# Fitting a nanobody to a STAS domain

How does a binder cover exposed hydrophobic side chains while accommodating the charged and polar groups beside them? That is the problem posed by a largely helical site on this STAS domain-containing protein from Pseudomonadota. All structures and outcomes here are computed rather than measured, so read every binding effect as a prediction.

Target sequence: MIEREGNLLYVSGALTMETVAALRDLDVSVDETSALVIDLAKVETVDSAAVGLLLAWLRQAQERGMTLSYTNLPSNLVSLAQMYGVAELLPV

Starting nanobody: QLQLVESGGGLVQAGGSMRLSCAASGTDSAGIMGWHRQAPGKQRELVAKIFMGRTTYDDSVKGRFTISRDNTKNTVYLQMNSLKVEDTAVYYCAAPSPDDFEKTYWGQGTQVTVSS

Computed backbone of the complex, before any changes:
């Protein structure tokens, strides 16, 4: 589930191979030059697809000239990103 | 679907420099590209990754190696300076699959040998 409040996107629930396909297209229709902050505090379940989704969103933001950052990454997501050697590539 | 072809390896004296190239072709990419290396008798290890201008390096190569990307040629480079004998390895270009991050596309590898 994604809920937007201004330049904040609140993500909740599962980010897994079963759920990320529906979330892959980042909704950035409100402001073409804004910074967007994605809050992951309420993400409960993750697998490797979650890491891929975060990277896909970063590519989409770059294509649109937007700045994107992540906040409140749950520890299980951080652990996966570290395992794949990409934790340092995420803008936090 | 994604093909990676390394080039630029060879023999170099310790303290020298060498630049590796990795040309990518195909349509599937997560946007990350990187270099790994495997020394004789050792496991393959990460050297450097690049994503959208952001880079990360193994501690053993920080300050000596630089990864860069030329998007117009879809090519990733590894500039290796101040080479040491322990940098001797087969160097592999790698990119994860966009749909399954656990799947990685690998190149054939290029040998780098650093002599003292």
């Amino acid at each position: 589930m994604i809920e937007r409040e201004g330049n904040l996107l609140y993500v909740s629930g599962a980010l897994t191979m079963e759920t990320v396909a529906a979330l892959r297209d980042l909704d950035v229709s409100v402001d073409e030059t804004s910074a967007l902050v994605i809050d992951l505090a309420k993400v409960e379940t993750v697998d490797s697809a979650a890491v891929g989704l975060l990277l896909a969103w970063l590519r989409q933001a770059q294509e649109r000239g937007m700045t994107l950052s992540y906040t409140n990454l749950p520890s299980n997501l951080v652990s996966l990103a570290q395992m794949y050697g990409v934790a340092e590539l995420l803008p936090v | 679907q994604l093909q990676l072809v390394e080039s630029g390896g060879g023999l170099v004296q310790a303290g020298g420099s060498m630049r590796l190239s990795c040309a990518a072709s195909g349509t599937d990419s997560a946007g990350i590209m990187g270099w790994h290396r495997q020394a004789p008798g050792k496991q393959r290890e990460l050297v450097a990754k690049i994503f959208m201008g952001r880079t990360t390096y193994d501690d053993s190569v920080k300050g000596r190696f630089t990864i860069s990307r030329d998007n117009t040629k879809n090519t990733v480079y590894l500039q290796m300076n101040s080479l040491k004998v322990e940098d001797t390895a087969v160097y592999y270009c790698a990119a994860p699959s966009p749909d399954d991050f656990e799947k990685t596309y690998w190149g054939q590898g290029t040998q780098v040998t650093v002599s003292s």

Numbering runs sequentially along each chain, not by an antibody scheme. At the start, binder I32 (CDR1), F51 (CDR2) and F101 (CDR3) surround target L55, with other CDR residues reaching target R59, Q62, Y84 and E88. Every change is to the binder, and each mutant is built from and compared with the working design, the best so far.

## Mutant 1

Is F51->H/F101->V favourable or unfavourable for binding?

Result: Unfavourable, by prediction. Binder F51 lies against target L55, L58, R59 and L89, while F101 covers target V51, L55, Y84 and V86. Histidine is more polar and valine smaller, so either could reduce hydrophobic coverage, but the mutant cannot be placed reliably on the target. The starting design stays.

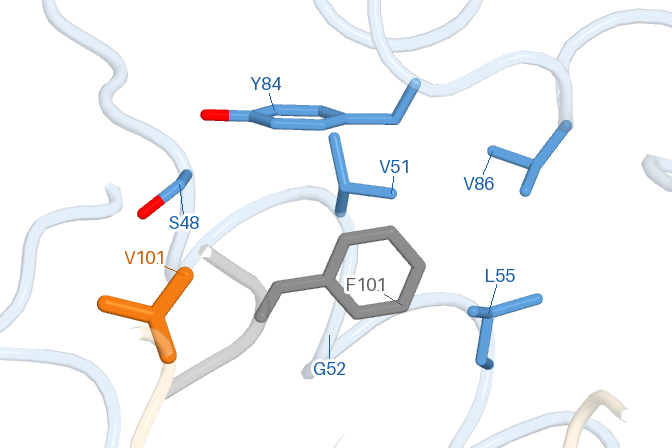
F101->V overlaid on the earlier pose near target V51, L55, Y84 and V86, with the old side chain gray, the new one orange and target residues blue. These views use one predicted model apiece and draw its polar contacts as dashes; the text counts only contacts that most of the models share.

## Mutant 2

Does M52->G damage binding to the target?

Result: It does; predicted binding suffers. In CDR2, M52 rests against target L58, R59 and Q62. Glycine removes that side chain and may loosen the loop, although no dependable structure shows which effect matters. The change is dropped.

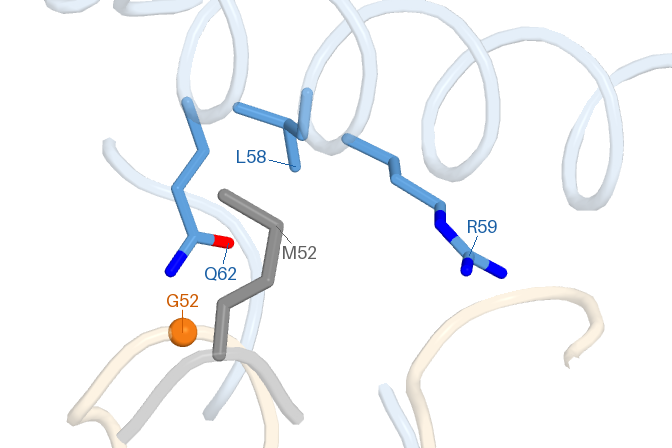
M52->G beside target L58, R59 and Q62.

## Mutant 3

Does P98->M do anything to binding at all?

Result: Yes, it strengthens modelled binding. In CDR3, P98 only grazes target R24, whereas methionine reaches target L55, A56 and R59. Its flexible, nonpolar chain probably covers helix surface that proline cannot. Binder F101 also gains target G52, while binder F51, M52 and E102 give up some contact. This mutant becomes the working design.

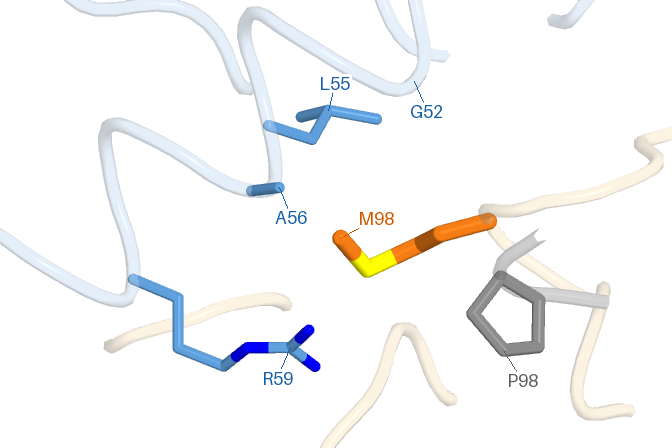
P98->M beside target G52, L55, A56 and R59.

## Mutant 4

Weaker or stronger: the binder with A30->W/T56->N?

Result: Weaker, as computed. In CDR1, A30 has a backbone hydrogen bond with target R59; in CDR2, T56 hydrogen-bonds to target E88 and touches target L89. The changes add bulk at the first site and alter polar geometry at the second, but the mutant's placement is too uncertain to blame either. The pair is set aside.

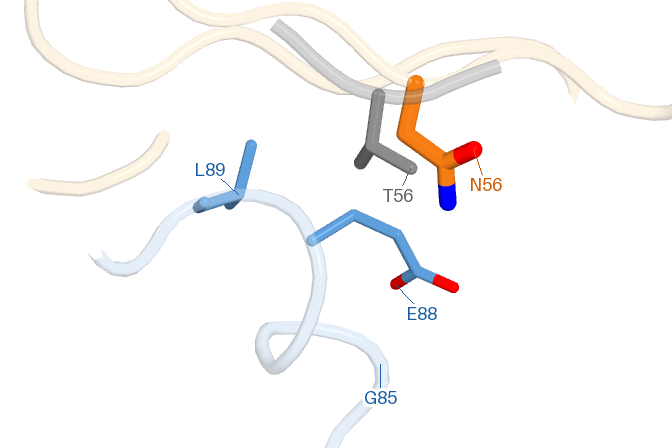
T56->N near target G85, E88 and L89.

## Mutant 5

Is A30->W/M52->D favourable or unfavourable?

Result: Unfavourable for predicted binding. Alongside the bulkier CDR1 residue, a short carboxylate replaces the methionine that meets target R59 and Q62. An acid might attract that arginine, but no reliable complex emerges to show such pairing. The working design stands.

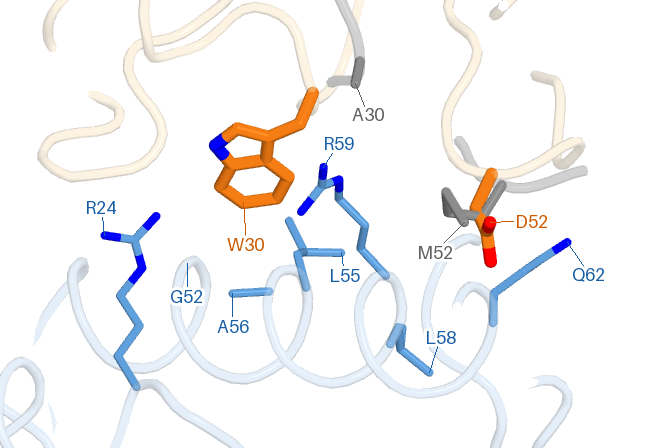
A30->W/M52->D near target L55, A56, R59 and Q62.

## Mutant 6

Does M52->D alone damage binding?

Result: It does; modelled binding suffers, and the change is not kept. In this background, any attraction to target R59 seems not to repay the loss of methionine's packing against target R59 and Q62. The aspartate's own contacts remain uncertain.

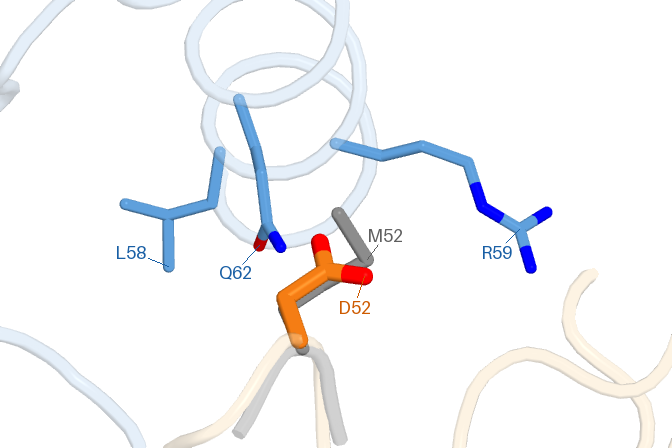
M52->D beside target L58, R59 and Q62.

## Mutant 7

Does A30->W/M52->D/T56->N affect binding at all?

Result: Yes, it is predicted to weaken it. Binder W30 settles against target L55, A56 and R59, while binder M98 loses the latter two, suggesting competition for one surface. Binder D52 hydrogen-bonds to target Q62, but N56 lacks threonine's hydrogen bond to target E88, and binder K49 loses its bond to the backbone of target Y84. The mutant is discarded.

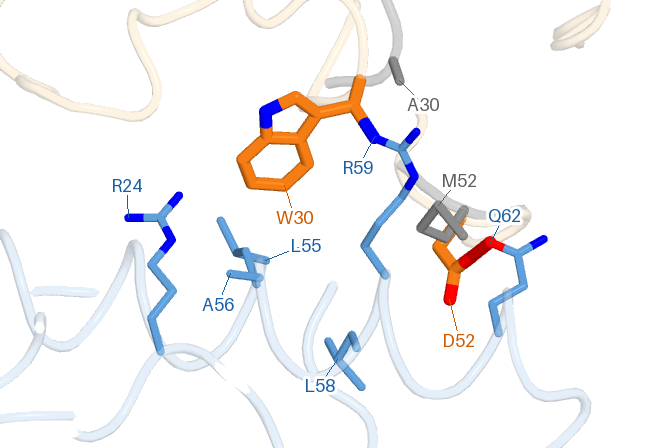
A30->W/M52->D with target L55, A56, R59 and Q62.

## Mutant 8

Weaker or stronger: the binder with only A30->W?

Result: Much weaker in the prediction. The backbone hydrogen bond between binder A30 and target R59 needs no large side chain, and an indole may be hard to accommodate with the loops as they stand. No trustworthy structure confirms this. The working design is unchanged.

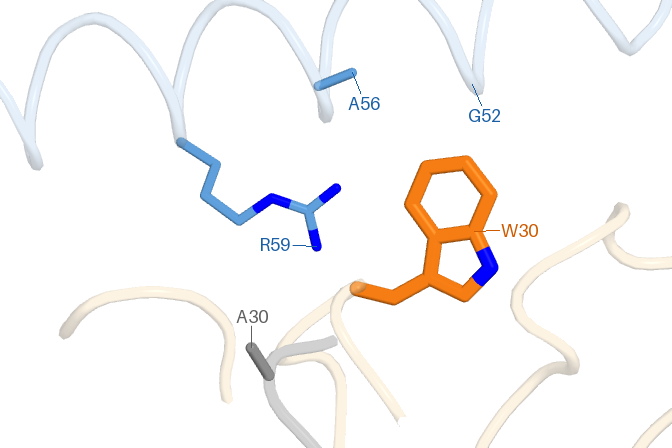
A30->W overlaid on the earlier pose near target G52, A56 and R59.

## Mutant 9

Is A30->W/M52->D/P96->S favourable or unfavourable for binding?

Result: Strongly favourable, as modelled. Binder W30 keeps the backbone hydrogen bond with target R59, and D52 forms a salt bridge to that arginine while touching target Q62. Binder K49 trades its bond to target Y84 for a salt bridge with target E88, to which binder T56 no longer hydrogen-bonds.

Only P96->S separates this from mutant 5, so it makes the difference in this background. Yet neither proline nor serine at this CDR3 position touches the target steadily. Removing proline's backbone constraint may let the loops settle differently. All three changes enter the working design.

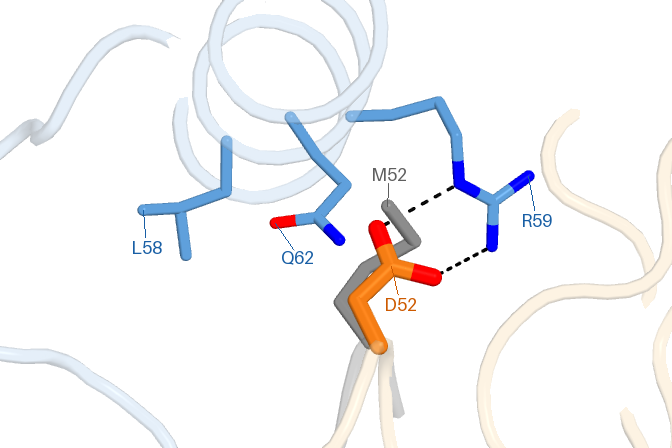
M52->D with target L58, R59 and Q62.

## Mutant 10

Does D52->G/M98->L/E102->D damage binding to the target?

Result: It does; predicted binding suffers badly. Glycine forfeits the salt bridge to target R59, leucine misses target A56, and the shorter acid at binder position 102 loses hydrogen bonds to target S48 and Y84. Binder K49 also loses its bridge to target E88. A new bridge from binder D99 to target R24 apparently cannot compensate, and the changes are dropped.

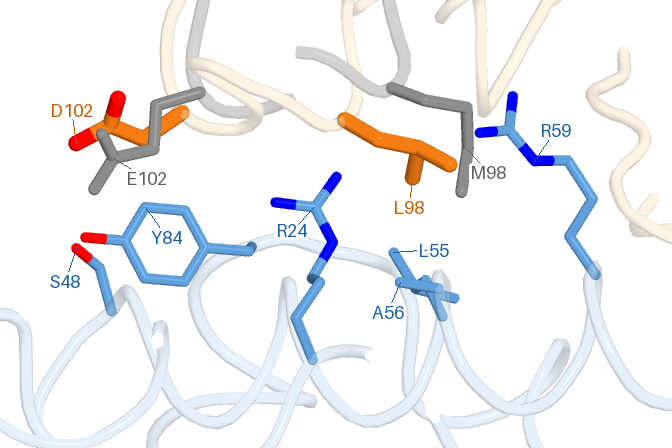
M98->L/E102->D near target S48, L55, A56, R59 and Y84.

## Mutant 11

Does K49->Y/R54->V/M98->K do anything to binding?

Result: Yes, it greatly weakens computed binding. Tyrosine cannot reproduce lysine's salt bridge to target E88, valine has less reach than the CDR2 arginine lying against target L89 and P91, and binder K98 would bring charge near target L55 and R59. Any could contribute, since the mutant has no well-defined placement. None is kept.

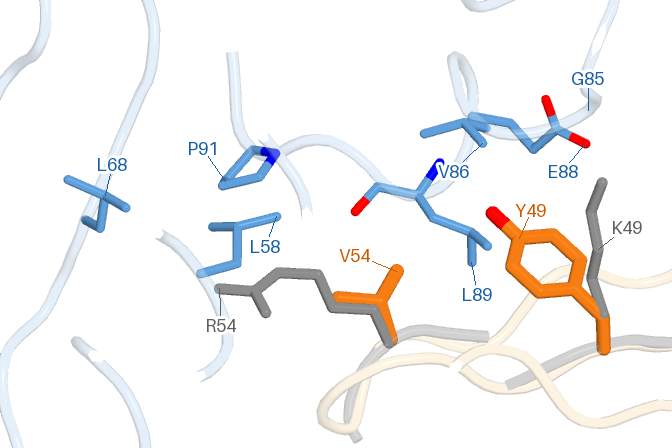
K49->Y/R54->V overlaid on the earlier pose near target G85, E88, L89 and P91.

## Mutant 12

Weaker or stronger: the binder with W30->D/F51->W/D52->Q?

Result: Far weaker, by prediction. All three replaced residues contact target R59. Glutamine removes the charge needed for the existing salt bridge, and tryptophan may be too large for phenylalanine's place against target L55 and L58. The new contacts are unresolved, and the working design stays.

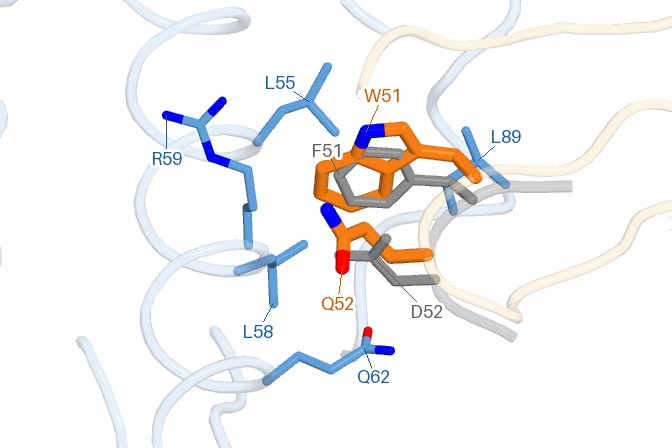
F51->W/D52->Q beside target L55, L58, R59 and Q62.

## Mutant 13

Is I32->W favourable or unfavourable?

Result: Strongly unfavourable for modelled binding. Binder I32 fits against target L55 and L89, whereas tryptophan meets target V86 instead. Binder D52 also loses packing against target R59, and E102 its hydrogen bond to target Y84. The larger ring probably disturbs the surrounding fit, so isoleucine remains.

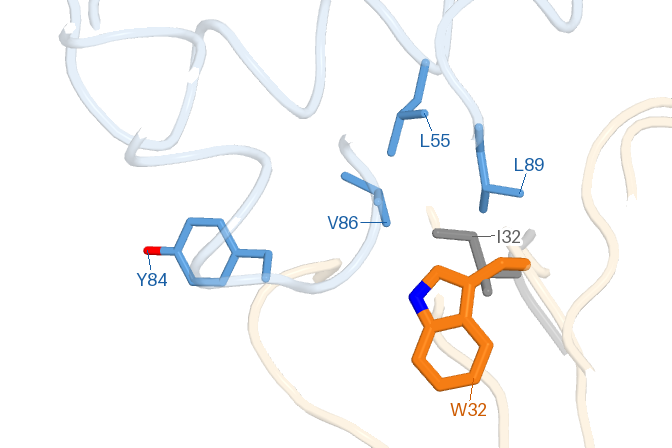
I32->W among target L55, Y84, V86 and L89.

## Mutant 14

Does F51->D/T55->F damage binding?

Result: It does; predicted binding falls sharply. The nanobody adopts a different pose, with position 51 leaving target L55, L58 and R59 to hydrogen-bond with target S48 and Y84. In CDR2, binder T55 only brushes target L89, and its replacement finds no lasting contact. The cost of burying a charge against leucines is a plausible cause, though the changes are not separated. Both are rejected.

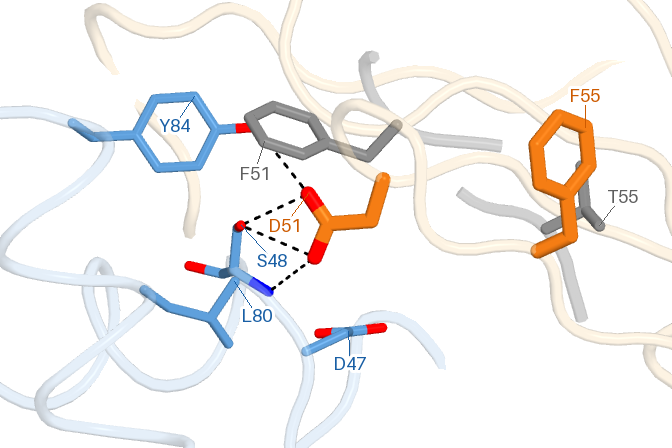
F51->D/T55->F near target D47, S48, L80 and Y84, with the old binder overlaid on the new pose.

## Mutant 15

Does F51->V/T55->V affect binding at all?

Result: Yes, it is expected to weaken it greatly. Valine is nonpolar but probably too short to replace the ring spanning target L55, L58 and R59. The change at binder position 55 preserves size and removes a hydroxyl, which could also matter. No convincing complex emerges, and neither change is retained.

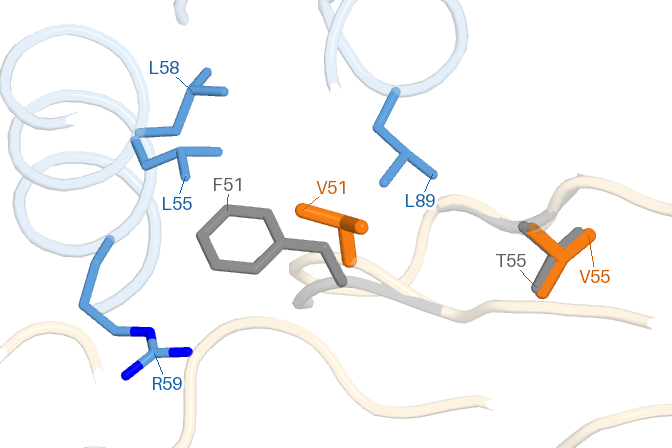
F51->V/T55->V overlaid on the earlier pose near target L55, L58, R59 and L89.

## Mutant 16

Weaker or stronger: the binder with R54->Y/F101->I?

Result: Much weaker, as computed. Binder F101 spreads across target S48, V51, G52, L55 and Y84, a surface that may suit a flat ring better than a branched chain. Tyrosine also replaces a flexible arginine beside target L89 and P91. The mutant's placement is uncertain, and the working design stands.

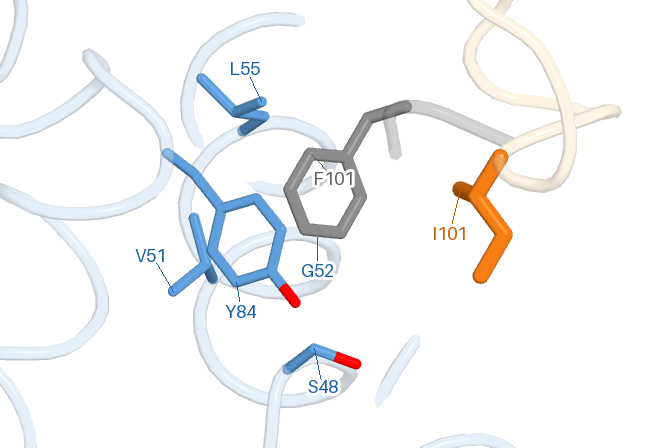
F101->I overlaid on the earlier pose near target S48, V51, G52, L55 and Y84.

## Mutant 17

Is K49->A/D52->N/R54->Y favourable or unfavourable for binding?

Result: Very unfavourable in the prediction. The changes remove the charged partners of target E88 and R59 and replace the arginine beside target L89 and P91. Lost charge pairing is a reasonable explanation, though there is no reliable structure to check it against. The mutant is set aside.

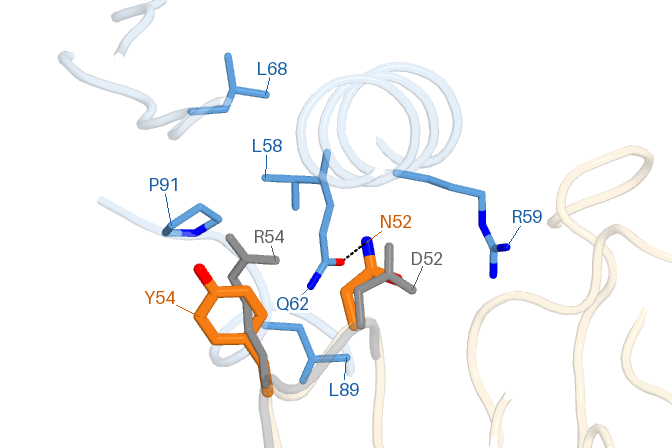
D52->N/R54->Y near target R59, Q62, L89 and P91.

## Mutant 18

Does T56->N/E102->T damage binding to the target?

Result: It doesn't; predicted binding improves. Binder N56 touches target E88 as threonine does. Binder T102 stays against target Y84 but lacks glutamate's hydrogen bonds to target S48 and Y84. Meanwhile, binder F101 gains target V86 and binder M98 loses target A56. These contacts do not clearly explain the gain, and neither change can take sole credit. Both join the working design.

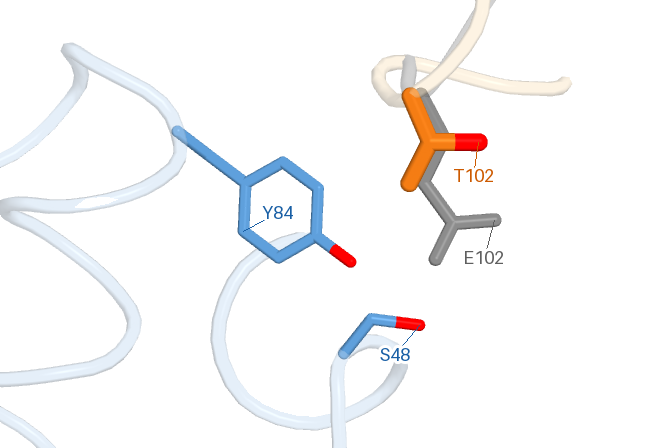
E102->T beside target S48 and Y84.

## Mutant 19

Does T102->F do anything to binding at all?

Result: Yes, it weakens modelled binding. Phenylalanine keeps the contact with target Y84 and adds target S48, but neighbouring binder F101 loses that same serine. The rings may compete for room, so threonine stays.

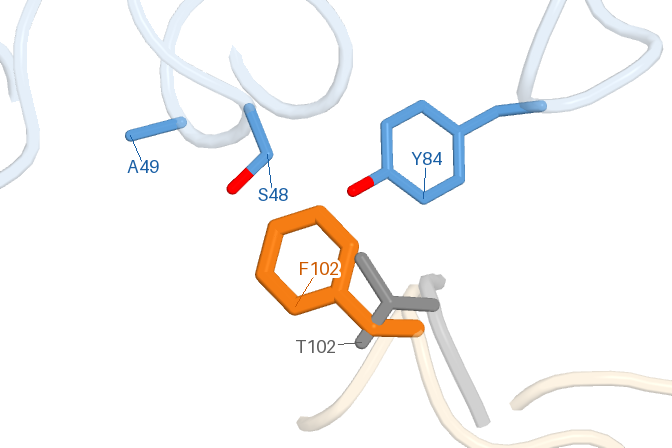
T102->F beside target S48, A49 and Y84.

## What this target wants from a binder

The best design is mutant 18, which carries A30->W/M52->D/T56->N/P96->S/P98->M/E102->T. It has a confidently modelled interface and is predicted to bind far better than the start.

Final sequence: QLQLVESGGGLVQAGGSMRLSCAASGTDSWGIMGWHRQAPGKQRELVAKIFDGRTNYDDSVKGRFTISRDNTKNTVYLQMNSLKVEDTAVYYCAASSMDDFTKTYWGQGTQVTVSS

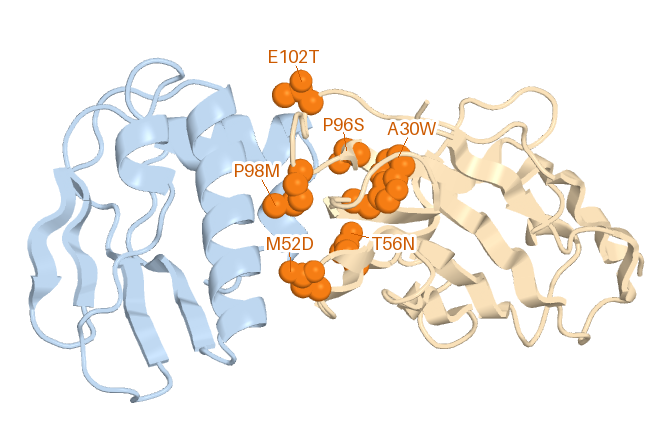
The final complex, with the target pale blue, the binder pale orange and side chains that differ from the start as orange spheres.

The predictions favour a nonpolar cluster around target L55: isoleucine at binder position 32, phenylalanines at 51 and 101, and methionine at 98. Shape appears to matter, since tryptophan at 32 fares poorly, as does every mutant replacing either phenylalanine, though always alongside other changes.

Around that cluster, they favour complementary charges, with binder K49 facing target E88 and binder D52 facing target R59, although framework R69 of the binder leaves a like charge near that arginine. Binder R54 supplies a long side chain beside target L89 and P91. The modest polar residues at binder positions 56 and 102, asparagine and threonine, are favoured as a pair.

The predictions argue against putting charge into the nonpolar cluster, stripping the side chain from binder position 52, or crowding positions 32 and 102 with rings. They also warn against copying changes without their context: binder W30 and D52 are unfavourable alone or together while P96 remains, and are favoured only in combination with S96, which itself makes no steady contact with the target.